Interviewer: The target is a MerR family transcriptional regulator from Actinomycetes: MRIGELSKATGVSSRALRYYEQQGLLRSERRPNGYREYAPESAEVVAFVQDMFHAGLSSDVIRDILPCAGDEHPRGDCAELLTRVRQIRDELVRQEHRIAERRRRLDAYLAYGYGARQLPAHAGAVR

The starting nanobody, numbered sequentially along its chain, is: DVQLVESGGGLVQAGGSLRLSCAASGFTPNVIISYWGRQAPGKGREWVSFIVSRFGNTAYASSVKGRFTISRDNAKNTLYLQMNNLKPEDTALYYCAKVLIGFFRIRHSWGQGTQVTVSS

Co-folded model of the target and the binder:
């Protein structure tokens, strides 16, 4: 299928699909007429890549995962990738905590500034 | 593994309709694509239609476009193929499949298939 058909089939814009190709995440088949075409199996790769981006993985990490995703590979390489993914997950947990702290801090300021109902006893210590 | 069971096949005259169902059971945490394929006697397997889980986008092989419709019921974990205006060349074993991610690997699971026979 052509890039426009792949875009419609996957829900991923043609611009994003070209970016995936530039990043080495998606491959096209060359045709004698010079047009790029994608096998139906390319939709699987696009859906996989999109899911990984949505999970917060970078293009570099996704590129390293793809050789492990489709076929049997030496298990050592794929096990090391799991360690990298765990590290990314752990950083996301830390970011979640920081964002929650920032939100709680603003909530306290808004409660003081807008005449909120009497705050619970612990809120009197909040900054 | 996911288990897939197709139903709804049978014998039908040309111009007729059938609706195939594929019930999925077992653990299916990260299905990214659900699809129908078919294999005619003496021919290789070909894809017929797929649906992308995240956005629900669909695609069809040119030989069935406009006649077949893929759909799903996520609550029942069931994939459907509505086949209209059937032709003798649609005669095949129809199977459903799911593409899923497990341990960052793309895996395919297939059902056993349901026979569709279209008489002229």
């Amino acid at each position: 299928m052509r890039i426009g058909e792949l875009s419609k089939a996957t829900g991923v814009s043609s611009r994003a699909l070209r970016y995936y190709e530039q990043q080495g995440l998606l491959r096209s088949e060359r045709r004698p007429n010079g047009y790029r075409e994608y096998a139906p199996e390319s939709a699987e790769v696009v859906a996989f890549v999109q899911d990984m981006f949505h999970a917060g993985l970078s293009s570099d990490v996704i590129r390293d995962i793809l050789p492990c995703a489709g076929d049997e590979h030496p298990r050592g390489d794929c096990a090391e990738l799991l360690t990298r993914v765990r590290q990314i997950r752990d950083e996301l947990v830390r970011q979640e905590h920081r964002i929650a702290e920032r939100r709680r801090r603003l909530d306290a300021y808004l409660a003081y500034g807008y005449g909120a109902r009497q705050l619970p006893a612990h809120a009197g210590a909040v900054r | 593994d996911v288990q897939l069971v197709e139903s709804g096949g049978g014998l039908v005259q040309a111009g007729g309709s059938l609706r195939l169902s594929c019930a999925a059971s077992g653990f299916t945490p990260n299905v990214i694509i659900s699809y129908w394929g078919r294999q005619a006697p003496g021919k290789g397997r070909e894809w017929v239609s797929f649906i992308v889980s995240r956005f629900g986008n669909t695609a069809y092989a040119s030989s069935v476009k406009g006649r077949f419709t893929i759909s799903r019921d996520n609550a029942k974990n069931t994939l459907y193929l509505q086949m209209n205006n059937l032709k003798p060349e649609d005669t095949a074993l129809y199977y459903c499949a799911k593409v899923l991610i497990g341990f960052f690997r793309i895996r395919h699971s297939w059902g056993q298939g349901t026979q569709v026979t279209v008489s002229s």

Designer: All structures and binding effects discussed here are computed predictions, not experimental measurements.

Interviewer: What does I101L, in the binder's CDR3, do?

Designer: It is predicted to be strongly deleterious. Ile101 rests against the target's Phe48, and with leucine the binder has no reliable placement. The two side chains are similar in size and hydrophobicity, so the fit probably depends on where they branch. The starting design remains our reference, the best so far.

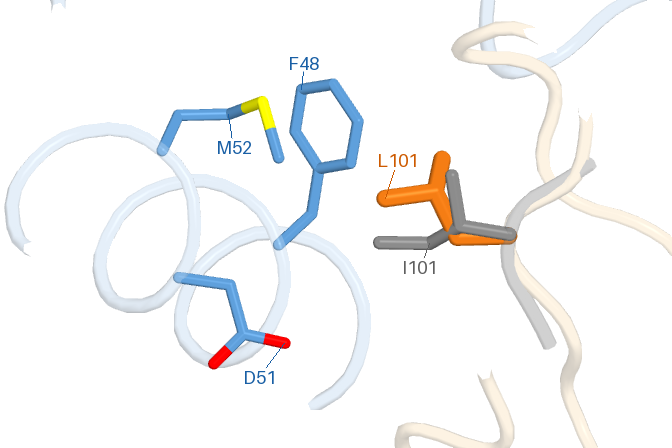
I101L beside target Phe48, Asp51 and Met52, with the old side chain gray, the new one orange and target residues blue. Throughout, dashed lines are the polar contacts of just the one model drawn; only those that persist from model to model count as bonds in the text.

Interviewer: And T58V, in CDR2?

Designer: That is predicted to be neutral and is not kept. Threonine and valine both just graze the target's Ala9, which suggests the hydroxyl contributes little.

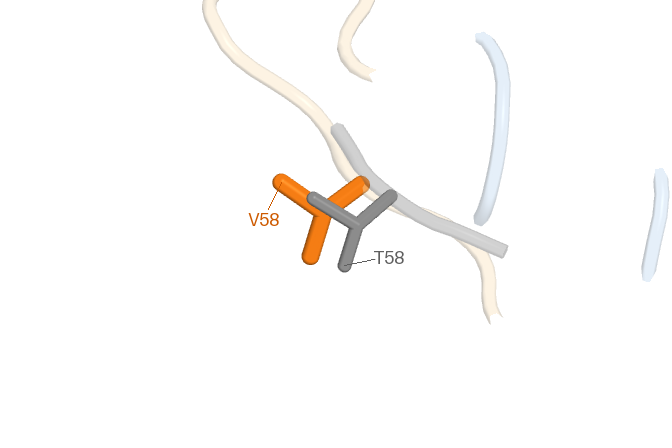
T58V, with no target residue near enough to be drawn.

Interviewer: How does I106S in CDR3 fare?

Designer: It scores far below the reference. Ile106 lies against target Phe48 and forms a backbone-to-backbone hydrogen bond with target Ala69. Serine could in principle keep that bond, yet no convincing complex emerges. The hydrophobic side chain may be what holds the backbone in position.

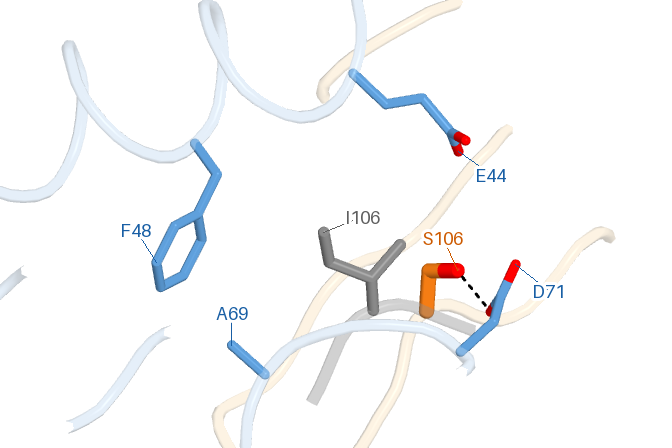
I106S with target Glu44, Phe48, Ala69 and Asp71.

Interviewer: What about V52K, in CDR2?

Designer: It is expected to reduce affinity sharply. Val52 only brushes the target's Ala9 and Thr10, but the lysine variant cannot be placed with confidence. Even a lightly contacting position may be too enclosed for a long, charged side chain.

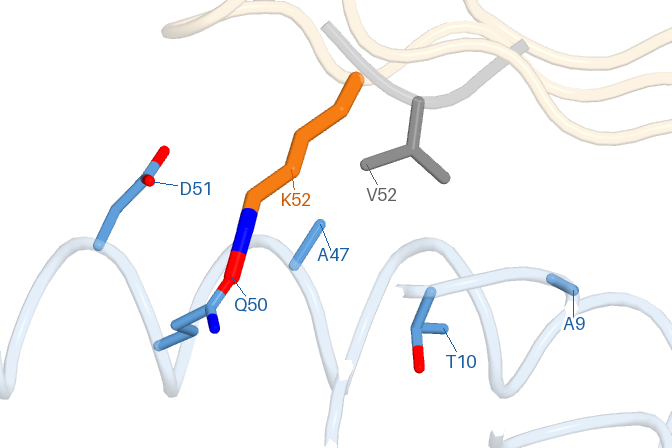
V52K with target Ala9, Thr10, Ala47, Gln50 and Asp51.

Interviewer: Suppose F55N in CDR2 comes together with G102M and F104I in CDR3.

Designer: The modelled interaction gets stronger, and this variant becomes the reference. At position 55, packing against target Gly11 and Gln50 gives way to a hydrogen bond with the backbone of target Thr10. Phe104 lay against the target's Met52, Ile65 and Val85, whereas Ile104 meets Ile65 and Leu82 on that hydrophobic surface. Position 102 has no steady contact before or after, and the binder's Asn57 loses its packing against target Ala9. This variant alone cannot tell us which replacement helps.

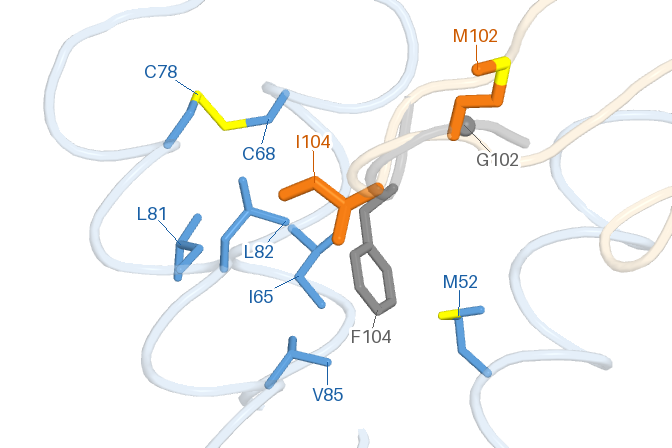
F104I and G102M with target residues including Met52, Ile65, Leu82 and Val85.

Interviewer: What happens with R105H, in CDR3?

Designer: It scores below the new reference. Arg105 lies along target Ala69 and Glu72 and hydrogen-bonds to the backbone of target Asp71. The shorter histidine bonds to the backbone of target Cys68 instead. Elsewhere, binder Trp47 gains contact with target Met1 and binder Lys65 forms a salt bridge with target Glu5, while binder Ala59 leaves target Ala9. The gains apparently do not cover the losses.

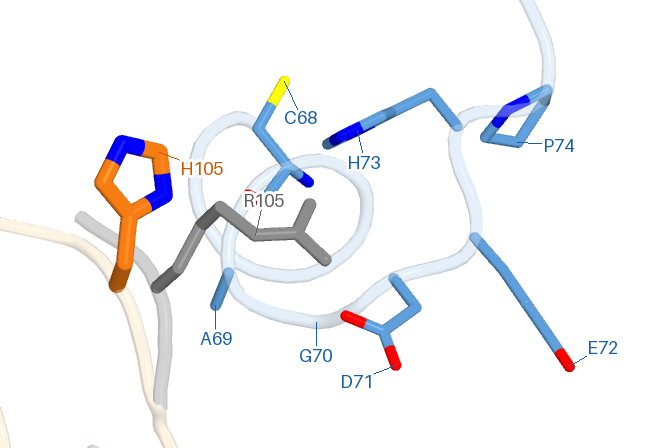
R105H with the target stretch from Cys68 to Pro74.

Interviewer: And V99N, near the beginning of CDR3?

Designer: The modelled interaction gets much weaker. Val99 sits against target Glu44, and asparagine leaves the binding arrangement uncertain. A polar group might seem a good neighbour for glutamate, but glutamate also has a nonpolar stem, which compact valine may suit better.

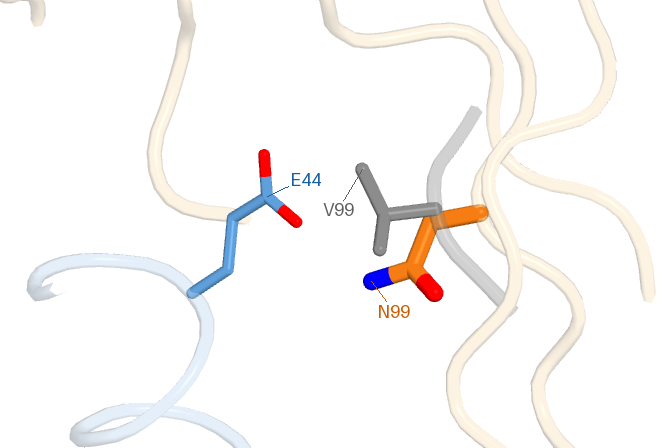
V99N beside target Glu44.

Interviewer: Back at position 105, what does R105G do?

Designer: It is predicted to be severely deleterious, with no dependable bound structure. Glycine removes the side chain that ran along target Ala69, Asp71 and Glu72. It may also loosen the backbone next to the binder's Ile106.

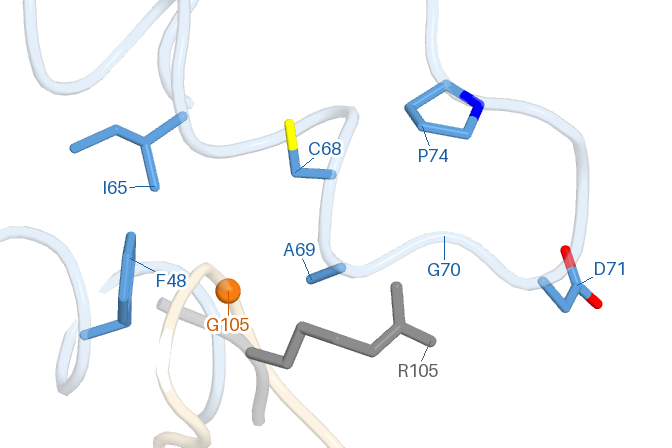
R105G with target residues including Phe48, Ile65, Ala69 and Asp71.

Interviewer: How about V52Q and N55Q in CDR2, combined with R105K?

Designer: Together they are expected to reduce affinity greatly. In the reference, Val52 grazes target Ala9 and Thr10, while Asn55 and Arg105 bond to the target backbone at Thr10 and Asp71. Altered side-chain reach could disturb these contacts, but there is no trustworthy pose to inspect, and no single replacement can be blamed.

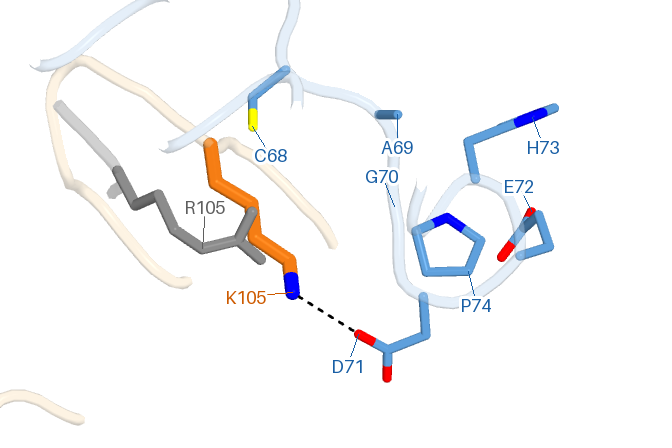
R105K with target residues Cys68 through Pro74.

Interviewer: What does V99Y give?

Designer: It scores well below the reference, by a large margin. The binder no longer settles into a clear position, perhaps because the ring cannot fit where valine met target Glu44. With asparagine also disfavored, the site seems to prefer something both small and nonpolar.

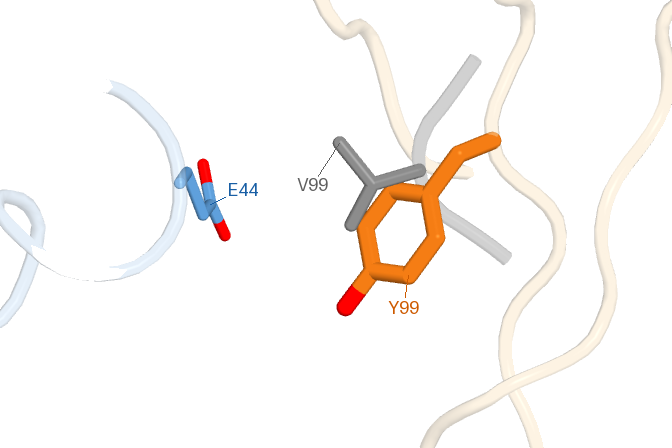
V99Y beside target Glu44, with the variant laid onto the earlier design's pose.

Interviewer: And R105V?

Designer: The modelled interaction gets weaker. Valine only skims target Cys68 and Ala69, without arginine's bond to target Asp71. Binder Arg54 also loses its hydrogen bond to target His54, and binder Ala59 its contact with target Ala9. Histidine, glycine and valine all fall short here, suggesting that arginine's reach and polar tip suit this target loop.

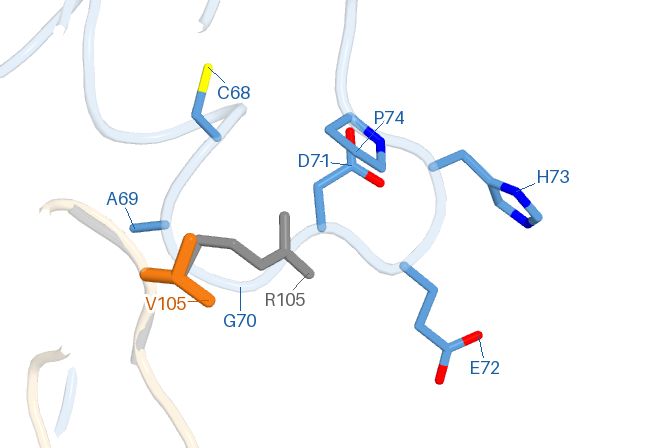
R105V alongside target residues Cys68 to Pro74.

Interviewer: What of F50V in CDR2, with F103E and I104A in CDR3?

Designer: That combination is predicted to be highly deleterious and yields no credible complex. Phe50 covered target Ala9 and Ala43, Ile104 met target Ile65 and Leu82, and Phe103 just reached that leucine. Shrinking hydrophobic side chains while adding a charge near a nonpolar patch is a plausible cause, though the effects cannot be separated.

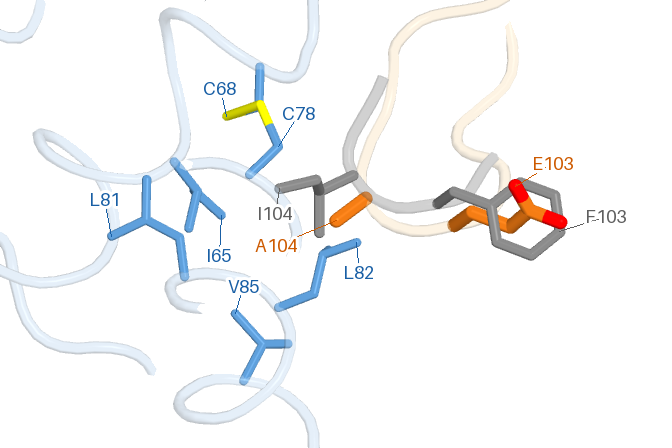
I104A and F103E with target Ile65, Cys68, Cys78, Leu81, Leu82 and Val85.

Interviewer: How does V52W compare?

Designer: It is expected to reduce affinity. Tryptophan touches more than valine did, pressing on target Ala9, Thr10, Ala43 and Ala47 and bonding to the Thr10 backbone. Binder Ile104 gains target Val85, and binder Arg54 switches its hydrogen bond from target His54 to Gln50. However, CDR1's Ile32 and Ile33 lose their packing against target Phe48 and Ala47, respectively. The bulky ring may make its contacts at their expense.

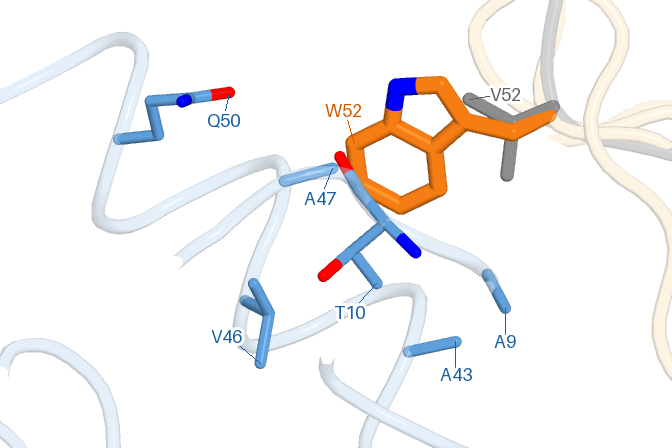
V52W with target Ala9, Thr10, Ala43, Val46, Ala47 and Gln50, with the old binder laid onto the new pose.

Interviewer: What about N55F, which restores the starting residue?

Designer: It is predicted to be beneficial and gives us a new reference. Phenylalanine gives up the bond to target Thr10 and again lies against target Gly11 and Gln50, where glycine's lack of a side chain may let the ring sit close. Binder Ile101 gains target Met52, while binder Arg105 loses its bond to target Asp71. The earlier gain therefore probably came from G102M, F104I or both, despite F55N.

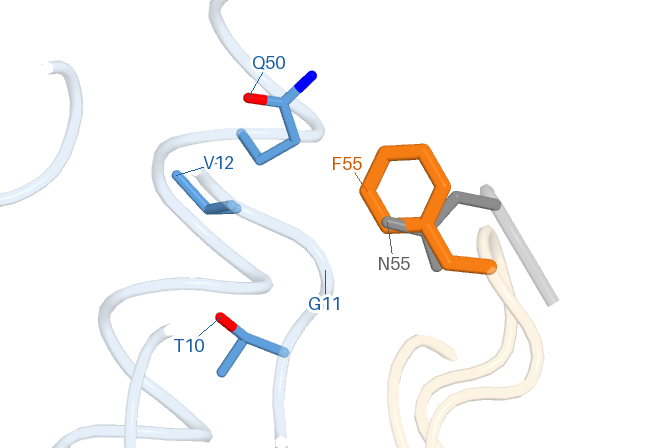
N55F with target Thr10, Gly11, Val12 and Gln50.

Interviewer: And F103G, in CDR3?

Designer: It is expected to enhance affinity and is carried forward. Either residue makes only glancing contact with target Leu82. Binder Arg54 gains a hydrogen bond to target Gln50, and binder Ile101 loses target Met52. These contacts do not clearly explain the gain, although glycine might let the loop adopt an easier conformation.

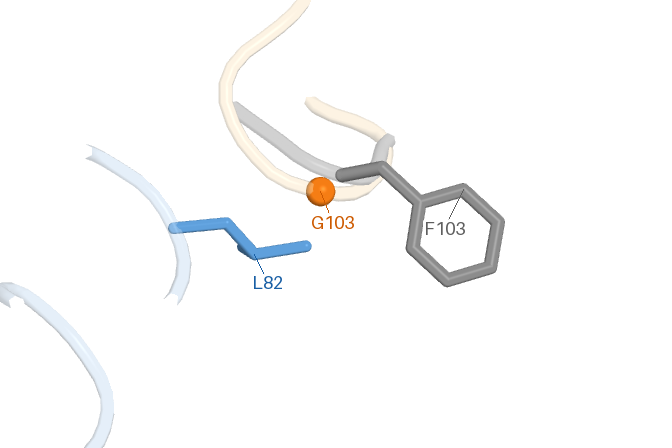
F103G beside target Leu82.

Interviewer: What does Y35K do in CDR1?

Designer: It scores level with the reference, which stays unchanged. Tyr35 has no stable target contact, whereas lysine forms a salt bridge with target Glu44. Binder Ile33 gains target Ala43, and binder Trp47 and Phe50 reach target Met1. In exchange, binder Arg54 loses its bond to target Gln50, and binder Ile106 its packing against Glu44. Those losses, and the cost of drawing charges out of water, may cancel the benefit.

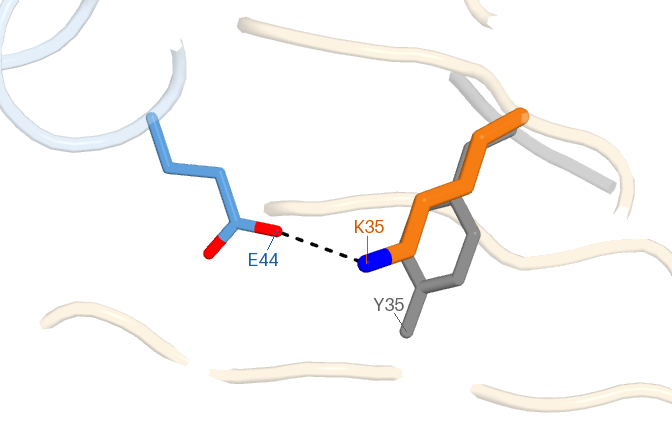
Y35K beside target Glu44.

Interviewer: Which design comes out best overall?

Designer: The one that differs from the start by G102M, F103G and F104I. It scores far above the starting design, and its interface is predicted with moderate confidence. Its sequence is: DVQLVESGGGLVQAGGSLRLSCAASGFTPNVIISYWGRQAPGKGREWVSFIVSRFGNTAYASSVKGRFTISRDNAKNTLYLQMNNLKPEDTALYYCAKVLIMGIRIRHSWGQGTQVTVSS

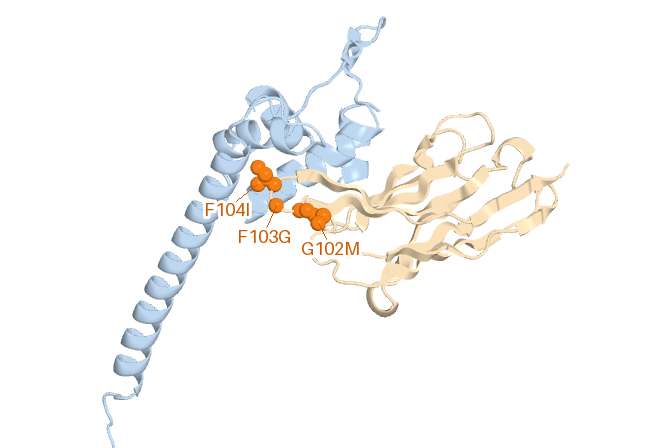
The whole final complex, with the target pale blue, the binder pale orange and side chains that differ from the start as orange spheres.

Interviewer: So what does this target want from a binder?

Designer: The predictions favor closely fitting hydrophobic side chains against its helices. In CDR3, that means Val99 against target Glu44, Ile101 and Ile106 against target Phe48, and a nonpolar residue at 104 against target Ile65. In CDR2, they favor compact valine at 52 and phenylalanine at 55. The binder's Ile32, Ile33 and Phe50 extend the packing, though none is varied alone.

Polar contacts surround this modelled core. Binder Arg54 pairs with target Asp51, binder Arg107 with target Asp71 and binder His108 with target Glu44, while binder Asn57 and Ile106 bond to the target backbone. Glycine is preferred over phenylalanine at 103, and arginine is the best residue tried at 105, although it is not among the final design's main contacts.

The predictions argue against polar replacements at 99 or 106, altered branching at 101, charge or bulk at 52, and shorter side chains at 105. They also suggest weighing any new contact against the ones it displaces.